Student: What is the target, and where is its site?

Tutor: It is a DUF3599 family protein, possibly a single domain of one. The site is mostly loops, mixing polar and hydrophobic side chains. All structures and binding effects here are computed, not measured.

Student: Here is the target sequence: MSFQLPPIPEAILNTEVTITSNSGCDDFGNLLPDAINKSMFRYEFEKLVNKTQEGLNIRYIVNLFCNKLNFVVSEGDNVSFVIPDYCLIKGVVQSVSFPPNPDGSIHHFEIVVGEVTEHEL

And here is the starting binder, a nanobody numbered sequentially along its chain: QVQLQESGGGLVQAGGSLKLSCTASGLTFRNQITGWFRQIARKKREFVASIGYDGDDTNYLDSVKGRFIISRDDAKNTLYLQMNSLKPEDTAVYYCAALTRGGSLDNERNYGYWGQGTQVTVSS

Predicted complex (target, then binder):
């Protein structure tokens, strides 16, 4: 019997996140429609503070967590989601990782979204 | 560097069966959405089947549904296509591929890693 870690509780995967991937061009040079995928995630903000010659540089990234995906998320994909009664968050995927269970199967997915911006609803 | 290699192709009579294999280096199939495409002579490459992370979510071209079975052995890092009840119209070069972009599973442009292909010929 393989050893499995418990999944992320579904109750905290409560934010619908939209991930948009550029599809490029067809054989004739015409732009193809972007691929749009949605799934439920947990998001967490992370504050990054760097000291520069001009002073402190404060940036925010978002970490996204989910148990399962049925689509690929890639560096450079566009991310957006709504925080109800507050704002629309937008950013760009910087990395994707697949923390494993002890048996090597995927336990969950983690997506680092680069410096995010807030937009009025 | 990612490399994919197909094997198991050959000549078979109509109604027969073949099982294709795809092995990989530099890529772990468990961490990928992967699939099979085929190219019939003088035609565009067409989607045949795909399999999701952890072996979930199989998808098939309508004309092969019920006859072809995609599967994966994560311990051997090997993708398979079991082809049953083969017909002459299944004659093609078969390719394994790994999805690298979000988008439709049947769009070859979303797959960034490809094998060199294996010939399957079905005689009447």
């Amino acid at each position: 019997m393989s050893f499995q870690l418990p999944p992320i509780p579904e109750a905290i995967l409560n934010t619908e996140v939209t991930i948009t991937s550029n599809s490029g061009c067809d054989d004739f040079g015409n732009l193809l429609p972007d691929a749009i995928n949605k799934s439920m995630f947990r998001y967490e903000f992370e504050k990054l503070v760097n000291k520069t010659q001009e002073g402190l540089n404060i940036r925010y990234i978002v970490n996204l967590f989910c148990n399962k995906l049925n689509f690929v998320v890639s560096e450079g994909d566009n991310v957006s989601f709504v925080i109800p009664d507050y704002c629309l968050i937008k950013g760009v995927v910087q990395s994707v990782s697949f923390p494993p269970n002890p048996d090597g199967s995927i336990h969950h997915f983690e997506i680092v979204v680069g410096e995010v911006t807030e937009h009025e609803l | 560097q990612v490399q994919l290699q197909e094997s198991g192709g050959g000549l078979v009579q109509a109604g027969g069966s073949l099982k294709l294999s795809c092995t990989a280096s530099g890529l772990t199939f468990r961490n990928q959405i992967t699939g099979w495409f085929r190219q019939i002579a003088r035609k565009k490459r067409e989607f045949v089947a795909s399999i999701g992370y952890d072996g979930d979510d199989t998808n098939y071209l309508d004309s092969v549904k019920g006859r072809f079975i995609i599967s994966r052995d994560d311990a051997k890092n090997t993708l398979y296509l079991q082809m049953n009840s083969l017909k002459p119209e299944d004659t093609a070069v078969y390719y394994c591929a790994a999805l690298t972009r979000g988008g439709s599973l049947d769009n070859e442009r979303n797959y960034g890693y490809w094998g060199q292909g294996t010939q399957v010929t079905v005689s009447s």

I claim that the D56G mutant and this starting design bind about equally. True or false?

Tutor: False; the mutant is predicted to bind better and becomes the incumbent. The starting design has no reliable placement, and the new G56, in CDR2, makes no lasting target contact. Removing a charge or freeing the loop may help, but the contacts don't say.

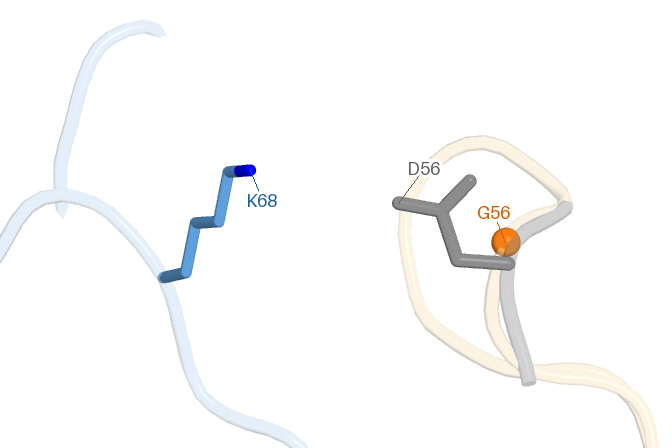
D56G near target K68, with the old side chain gray, the new one orange and target residues blue. The close-ups each come from a single predicted structure, whose polar contacts are dashed; the description keeps to bonds found in a majority of the models.

Student: How is binding affected by L99I?

Tutor: Very negatively, in the prediction. L99, in CDR3, rests against target V72, whereas the mutant finds no convincing fit. Isoleucine is just as greasy but branches nearer the backbone, so shape probably matters here.

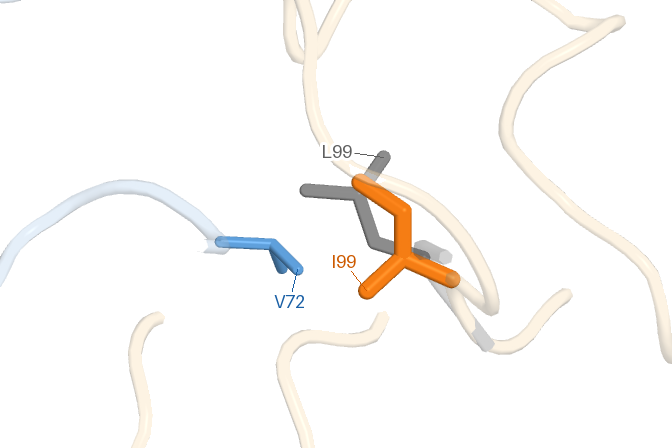
L99I beside target V72.

Student: Is binding preserved with G102R?

Tutor: No, predicted binding falls sharply. G102, in CDR3, only brushes target S21, A35, N37 and V72. With arginine the placement becomes uncertain, perhaps because there is no room for a side chain.

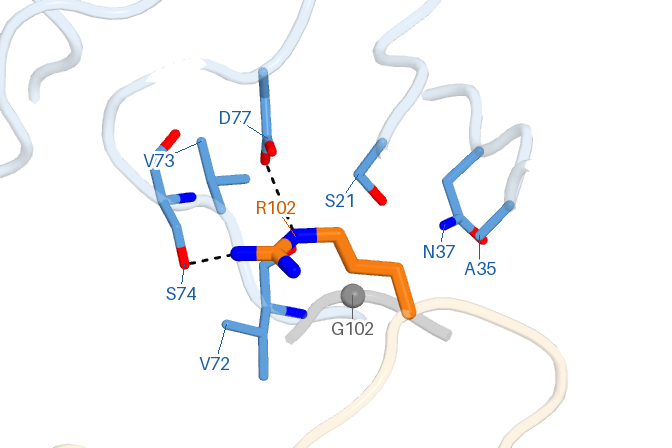
G102R among target residues including S21, A35, N37 and V72.

Student: Suppose I say Y53F with R101P binds about as well as the incumbent. True?

Tutor: False; it is predicted to bind far worse, with no dependable arrangement. In CDR2, Y53 nestles against target L69, F98, I106 and F109. R101, in CDR3, hydrogen-bonds to the backbone of target N22 and leans on S23. Phenylalanine drops a hydroxyl, while proline removes hydrogen-bond donors and constrains the loop. Either could be responsible.

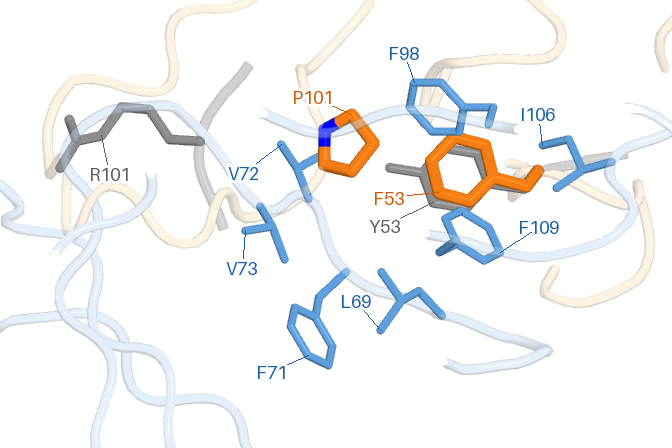
Y53F with R101P, laid onto the earlier pose, with target residues including L69, F98, I106 and F109.

Student: What does I33L do to binding?

Tutor: It greatly weakens predicted binding. I33, in CDR1, sits against target F71 and V72, and leucine leaves the complex ill-defined. As at binder position 99, the branching of the side chain seems to count.

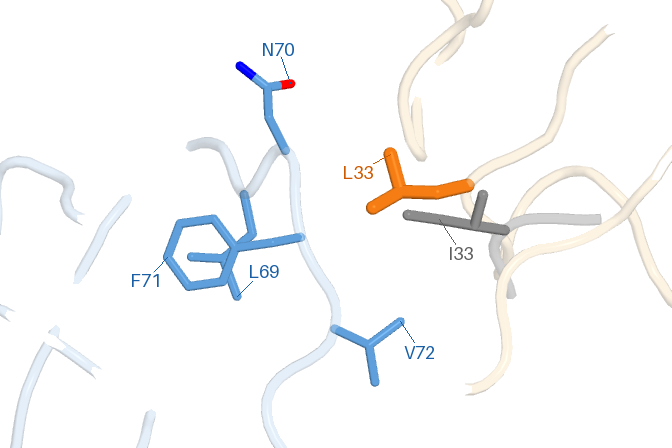
I33L beside target L69, N70, F71 and V72.

Student: Does binding survive R101F?

Tutor: No, it is predicted to be much weaker, with no trustworthy fit. Phenylalanine cannot supply arginine's hydrogen bond to the backbone of target N22, and this polar loop probably suits an aromatic ring poorly.

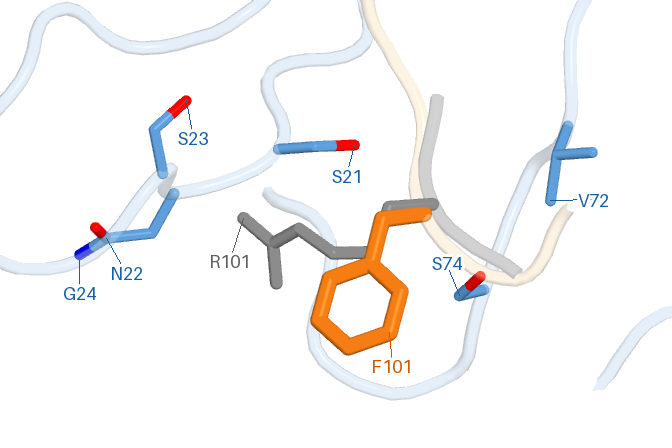
R101F, laid onto the earlier pose, near target S21, N22, S23 and G24.

Student: True or false: R101I with R109G roughly matches the incumbent?

Tutor: False; predicted binding is far worse, and the binder has no settled position. Both CDR3 arginines hydrogen-bond to the target backbone, R101 at N22 and R109 at C25. Neither replacement side chain can do that, though we can't apportion the loss.

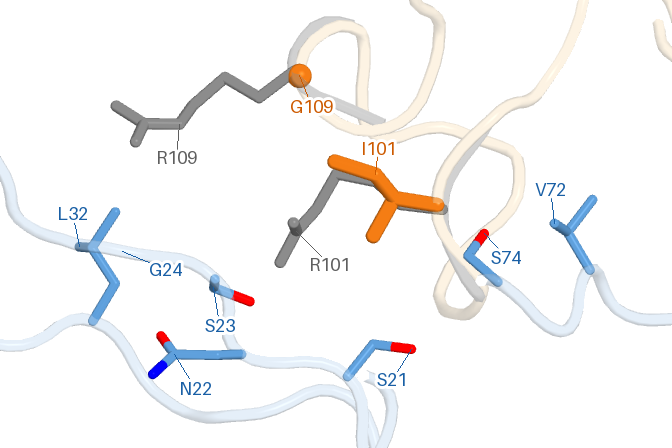
R101I with R109G, laid onto the earlier pose, near target residues including N22, S23 and L32.

Student: How is binding affected by Y53V?

Tutor: Negatively, and by a lot, according to the prediction. No clear binding arrangement remains. Valine is probably too short to cover the hydrophobic patch of target L69, F98, I106 and F109 as the tyrosine ring does.

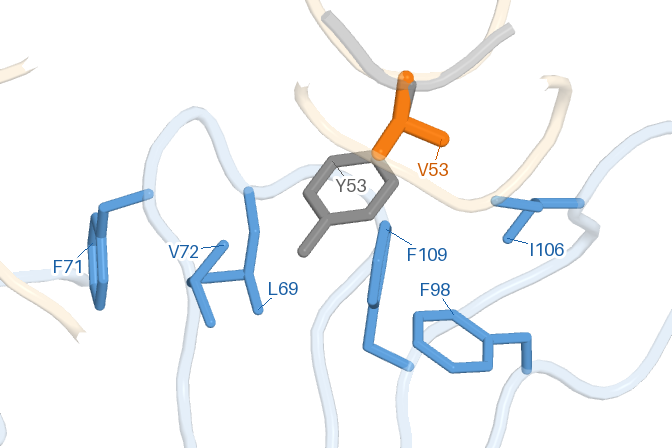
Y53V, laid onto the earlier pose, with target residues including L69, F98, I106 and F109.

Student: Is binding preserved with G102D?

Tutor: No, the modelled binding is greatly reduced. Glycine's light contact around target N37 and V72 gives way to an uncertain placement. Both charges now fare badly here, which suggests crowding more than the sign of the charge.

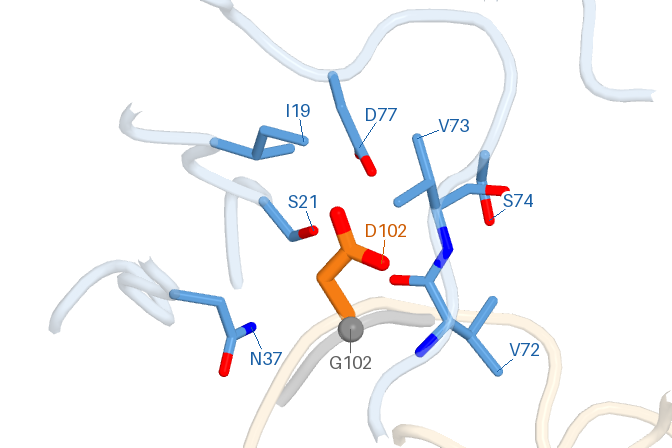
G102D, laid onto the earlier pose, near target residues including S21, N37, V72 and D77.

Student: I claim the G102S mutant binds about like the incumbent. True or false?

Tutor: False; it is predicted to bind far worse. Even small, neutral serine leaves no credible fit. The loop may need glycine's tiny size, or backbone angles that other residues adopt reluctantly.

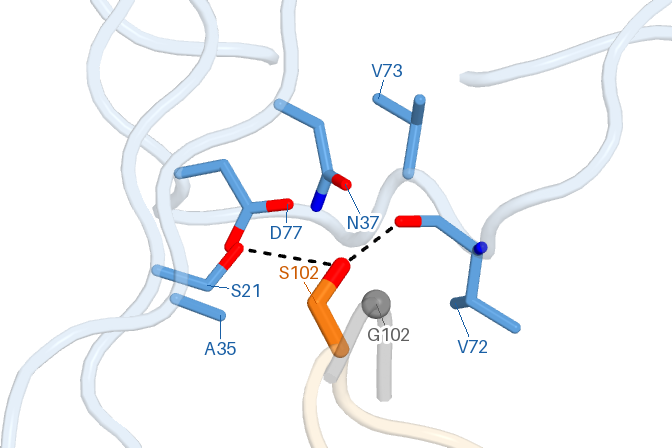
G102S among target residues including S21, A35, N37 and V72.

Student: How does G103W affect binding?

Tutor: Predicted binding drops steeply. G103, in CDR3, just grazes target A35, and the mutant cannot be placed with confidence. Tryptophan's bulk may disturb how the loop lies against the target.

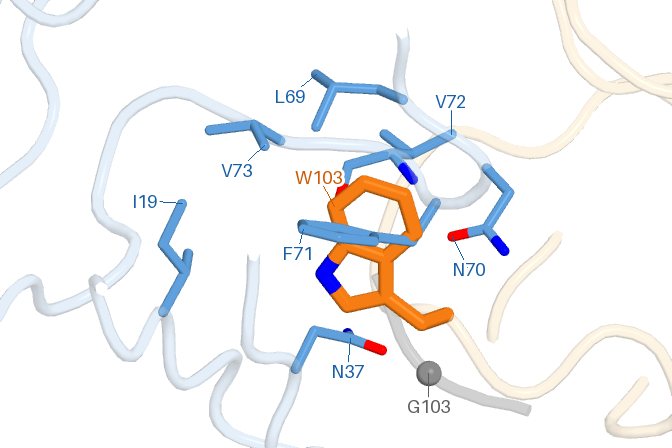
G103W, laid onto the earlier pose, near target residues including N37, F71 and V72.

Student: Is binding preserved with N31Y?

Tutor: Preserved and improved, the prediction says, so the incumbent now carries D56G and N31Y. In CDR1, asparagine touches target F98, while tyrosine reaches both F98 and I106. An aromatic ring plausibly covers this hydrophobic surface better than a small amide.

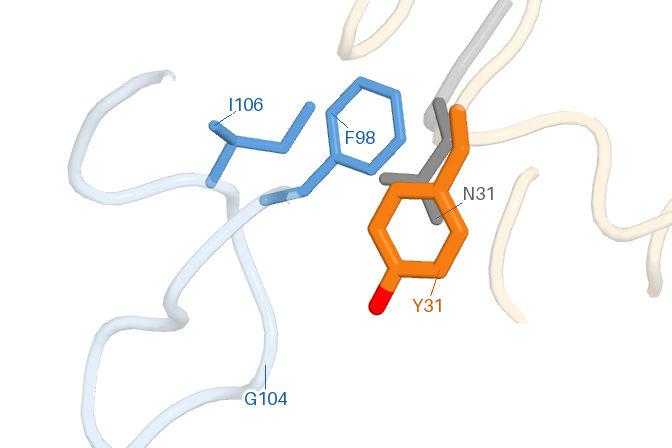
N31Y beside target F98, G104 and I106.

Student: On this incumbent, G102D leaves binding about the same. True or false?

Tutor: False; it is again predicted to be far worse. Here G102 makes a backbone-to-backbone hydrogen bond with target V72, and aspartate leaves no reliable fit. Such a close approach is consistent with little room for a side chain.

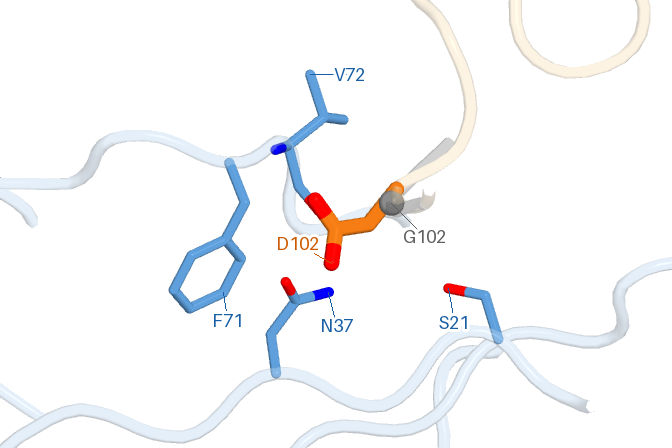
G102D, laid onto the earlier pose, near target S21, N37, F71 and V72.

Student: How is binding affected by Y31I?

Tutor: Negatively, in the prediction, so tyrosine stays. Isoleucine still touches target F98 and I106, but the binder's neighboring R30 loses its contact with I106. The ring may offer a broader surface and help position that neighbor.

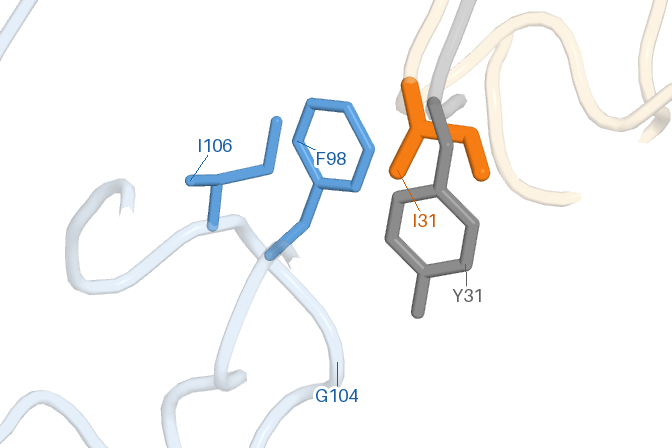
Y31I beside target F98, G104 and I106.

Student: Does binding hold up with G55R?

Tutor: It is predicted to improve, and G55R joins the incumbent. G55, in CDR2, has no persistent target contact, whereas arginine hydrogen-bonds to the backbone of target N67, I106 and H107. Its long reach and guanidinium donors likely suit exposed carbonyls. Backbone hydrogen bonds also appear between binder D57 and target N70, and between binder G102 and target S21.

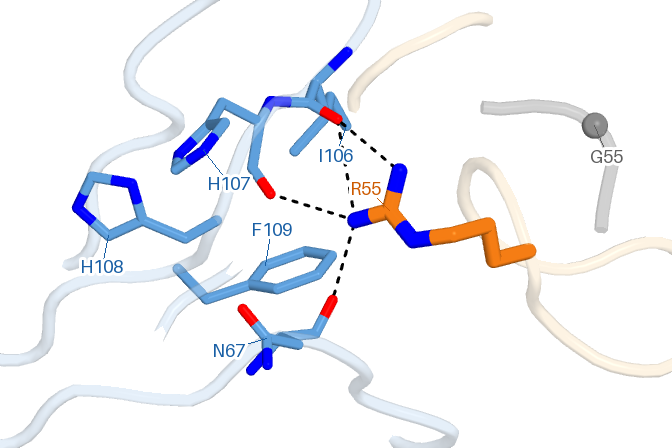
G55R, with the old binder laid onto the new pose, near target residues including N67, I106 and H107.

Student: I claim G103D with N110G binds about as well as the incumbent. True or false?

Tutor: False; the mutant is predicted to bind better and becomes the incumbent. In CDR3, G103 skims target S21 and A35, and aspartate skims only A35. Binder position 110 has no lasting target contact before or after. The backbone hydrogen bonds from binder D57 to target N70 and binder G102 to target S21 disappear. These contacts don't explain the gain, and neither mutation can be credited alone.

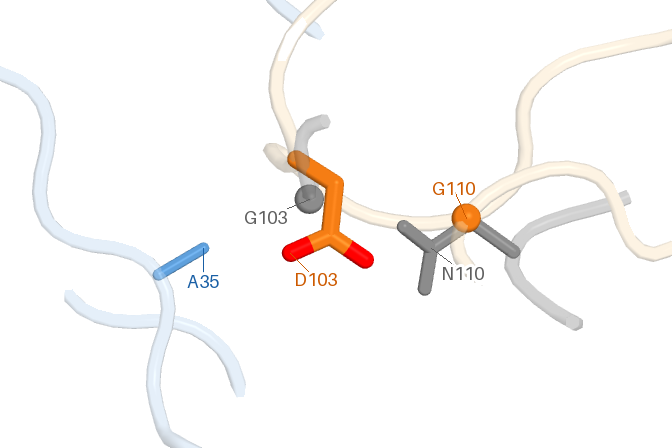
G103D with N110G, shown with target A35.

Student: Which design is best overall?

Tutor: The one carrying N31Y, G55R, D56G, G103D and N110G. It is predicted to bind far better than the start, with a confidently modelled interface.

Its sequence is: QVQLQESGGGLVQAGGSLKLSCTASGLTFRYQITGWFRQIARKKREFVASIGYDRGDTNYLDSVKGRFIISRDDAKNTLYLQMNSLKPEDTAVYYCAALTRGDSLDNERGYGYWGQGTQVTVSS

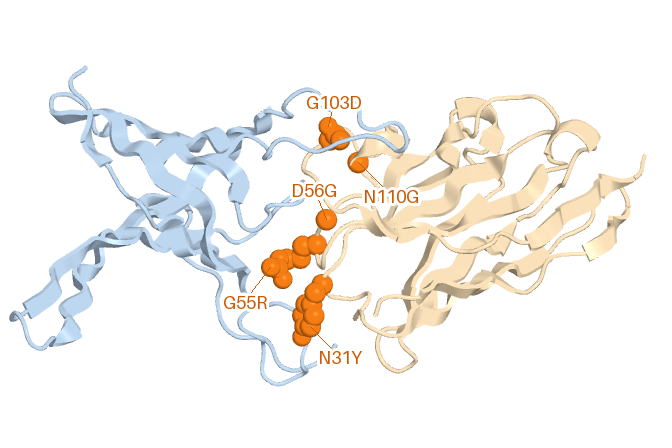
The whole final complex, with the target pale blue, the binder pale orange and side chains that differ from the start as orange spheres.

Student: So what does this target want from a binder?

Tutor: The predictions favor well-shaped hydrophobic contacts bordered by hydrogen bonds. Tyrosines at binder positions 31 and 53 cover the patch around target F98 and I106. Binder I33 meets target F71 and V72, and binder L99 also meets V72.

Around these, arginines suit the target's exposed backbone: binder R55 bonds to N67, I106 and H107, and binder R101 to N22, as well as to S21. Glycine is favored at binder position 102, which finally makes a backbone hydrogen bond with target N37, and over aspartate at 56.

The final model also has binder R30 and D54 bonding to the backbone of target G104 and I106 respectively, binder T100 in a backbone hydrogen bond with target S74, and binder D57 in a salt bridge with target K68. None of those binder positions is probed by mutation here.

On the binder, the predictions argue against swapping leucine and isoleucine at 33 or 99, trading either tyrosine for a small branched residue, making 101 hydrophobic, adding a side chain at 102, or putting tryptophan's bulk at 103.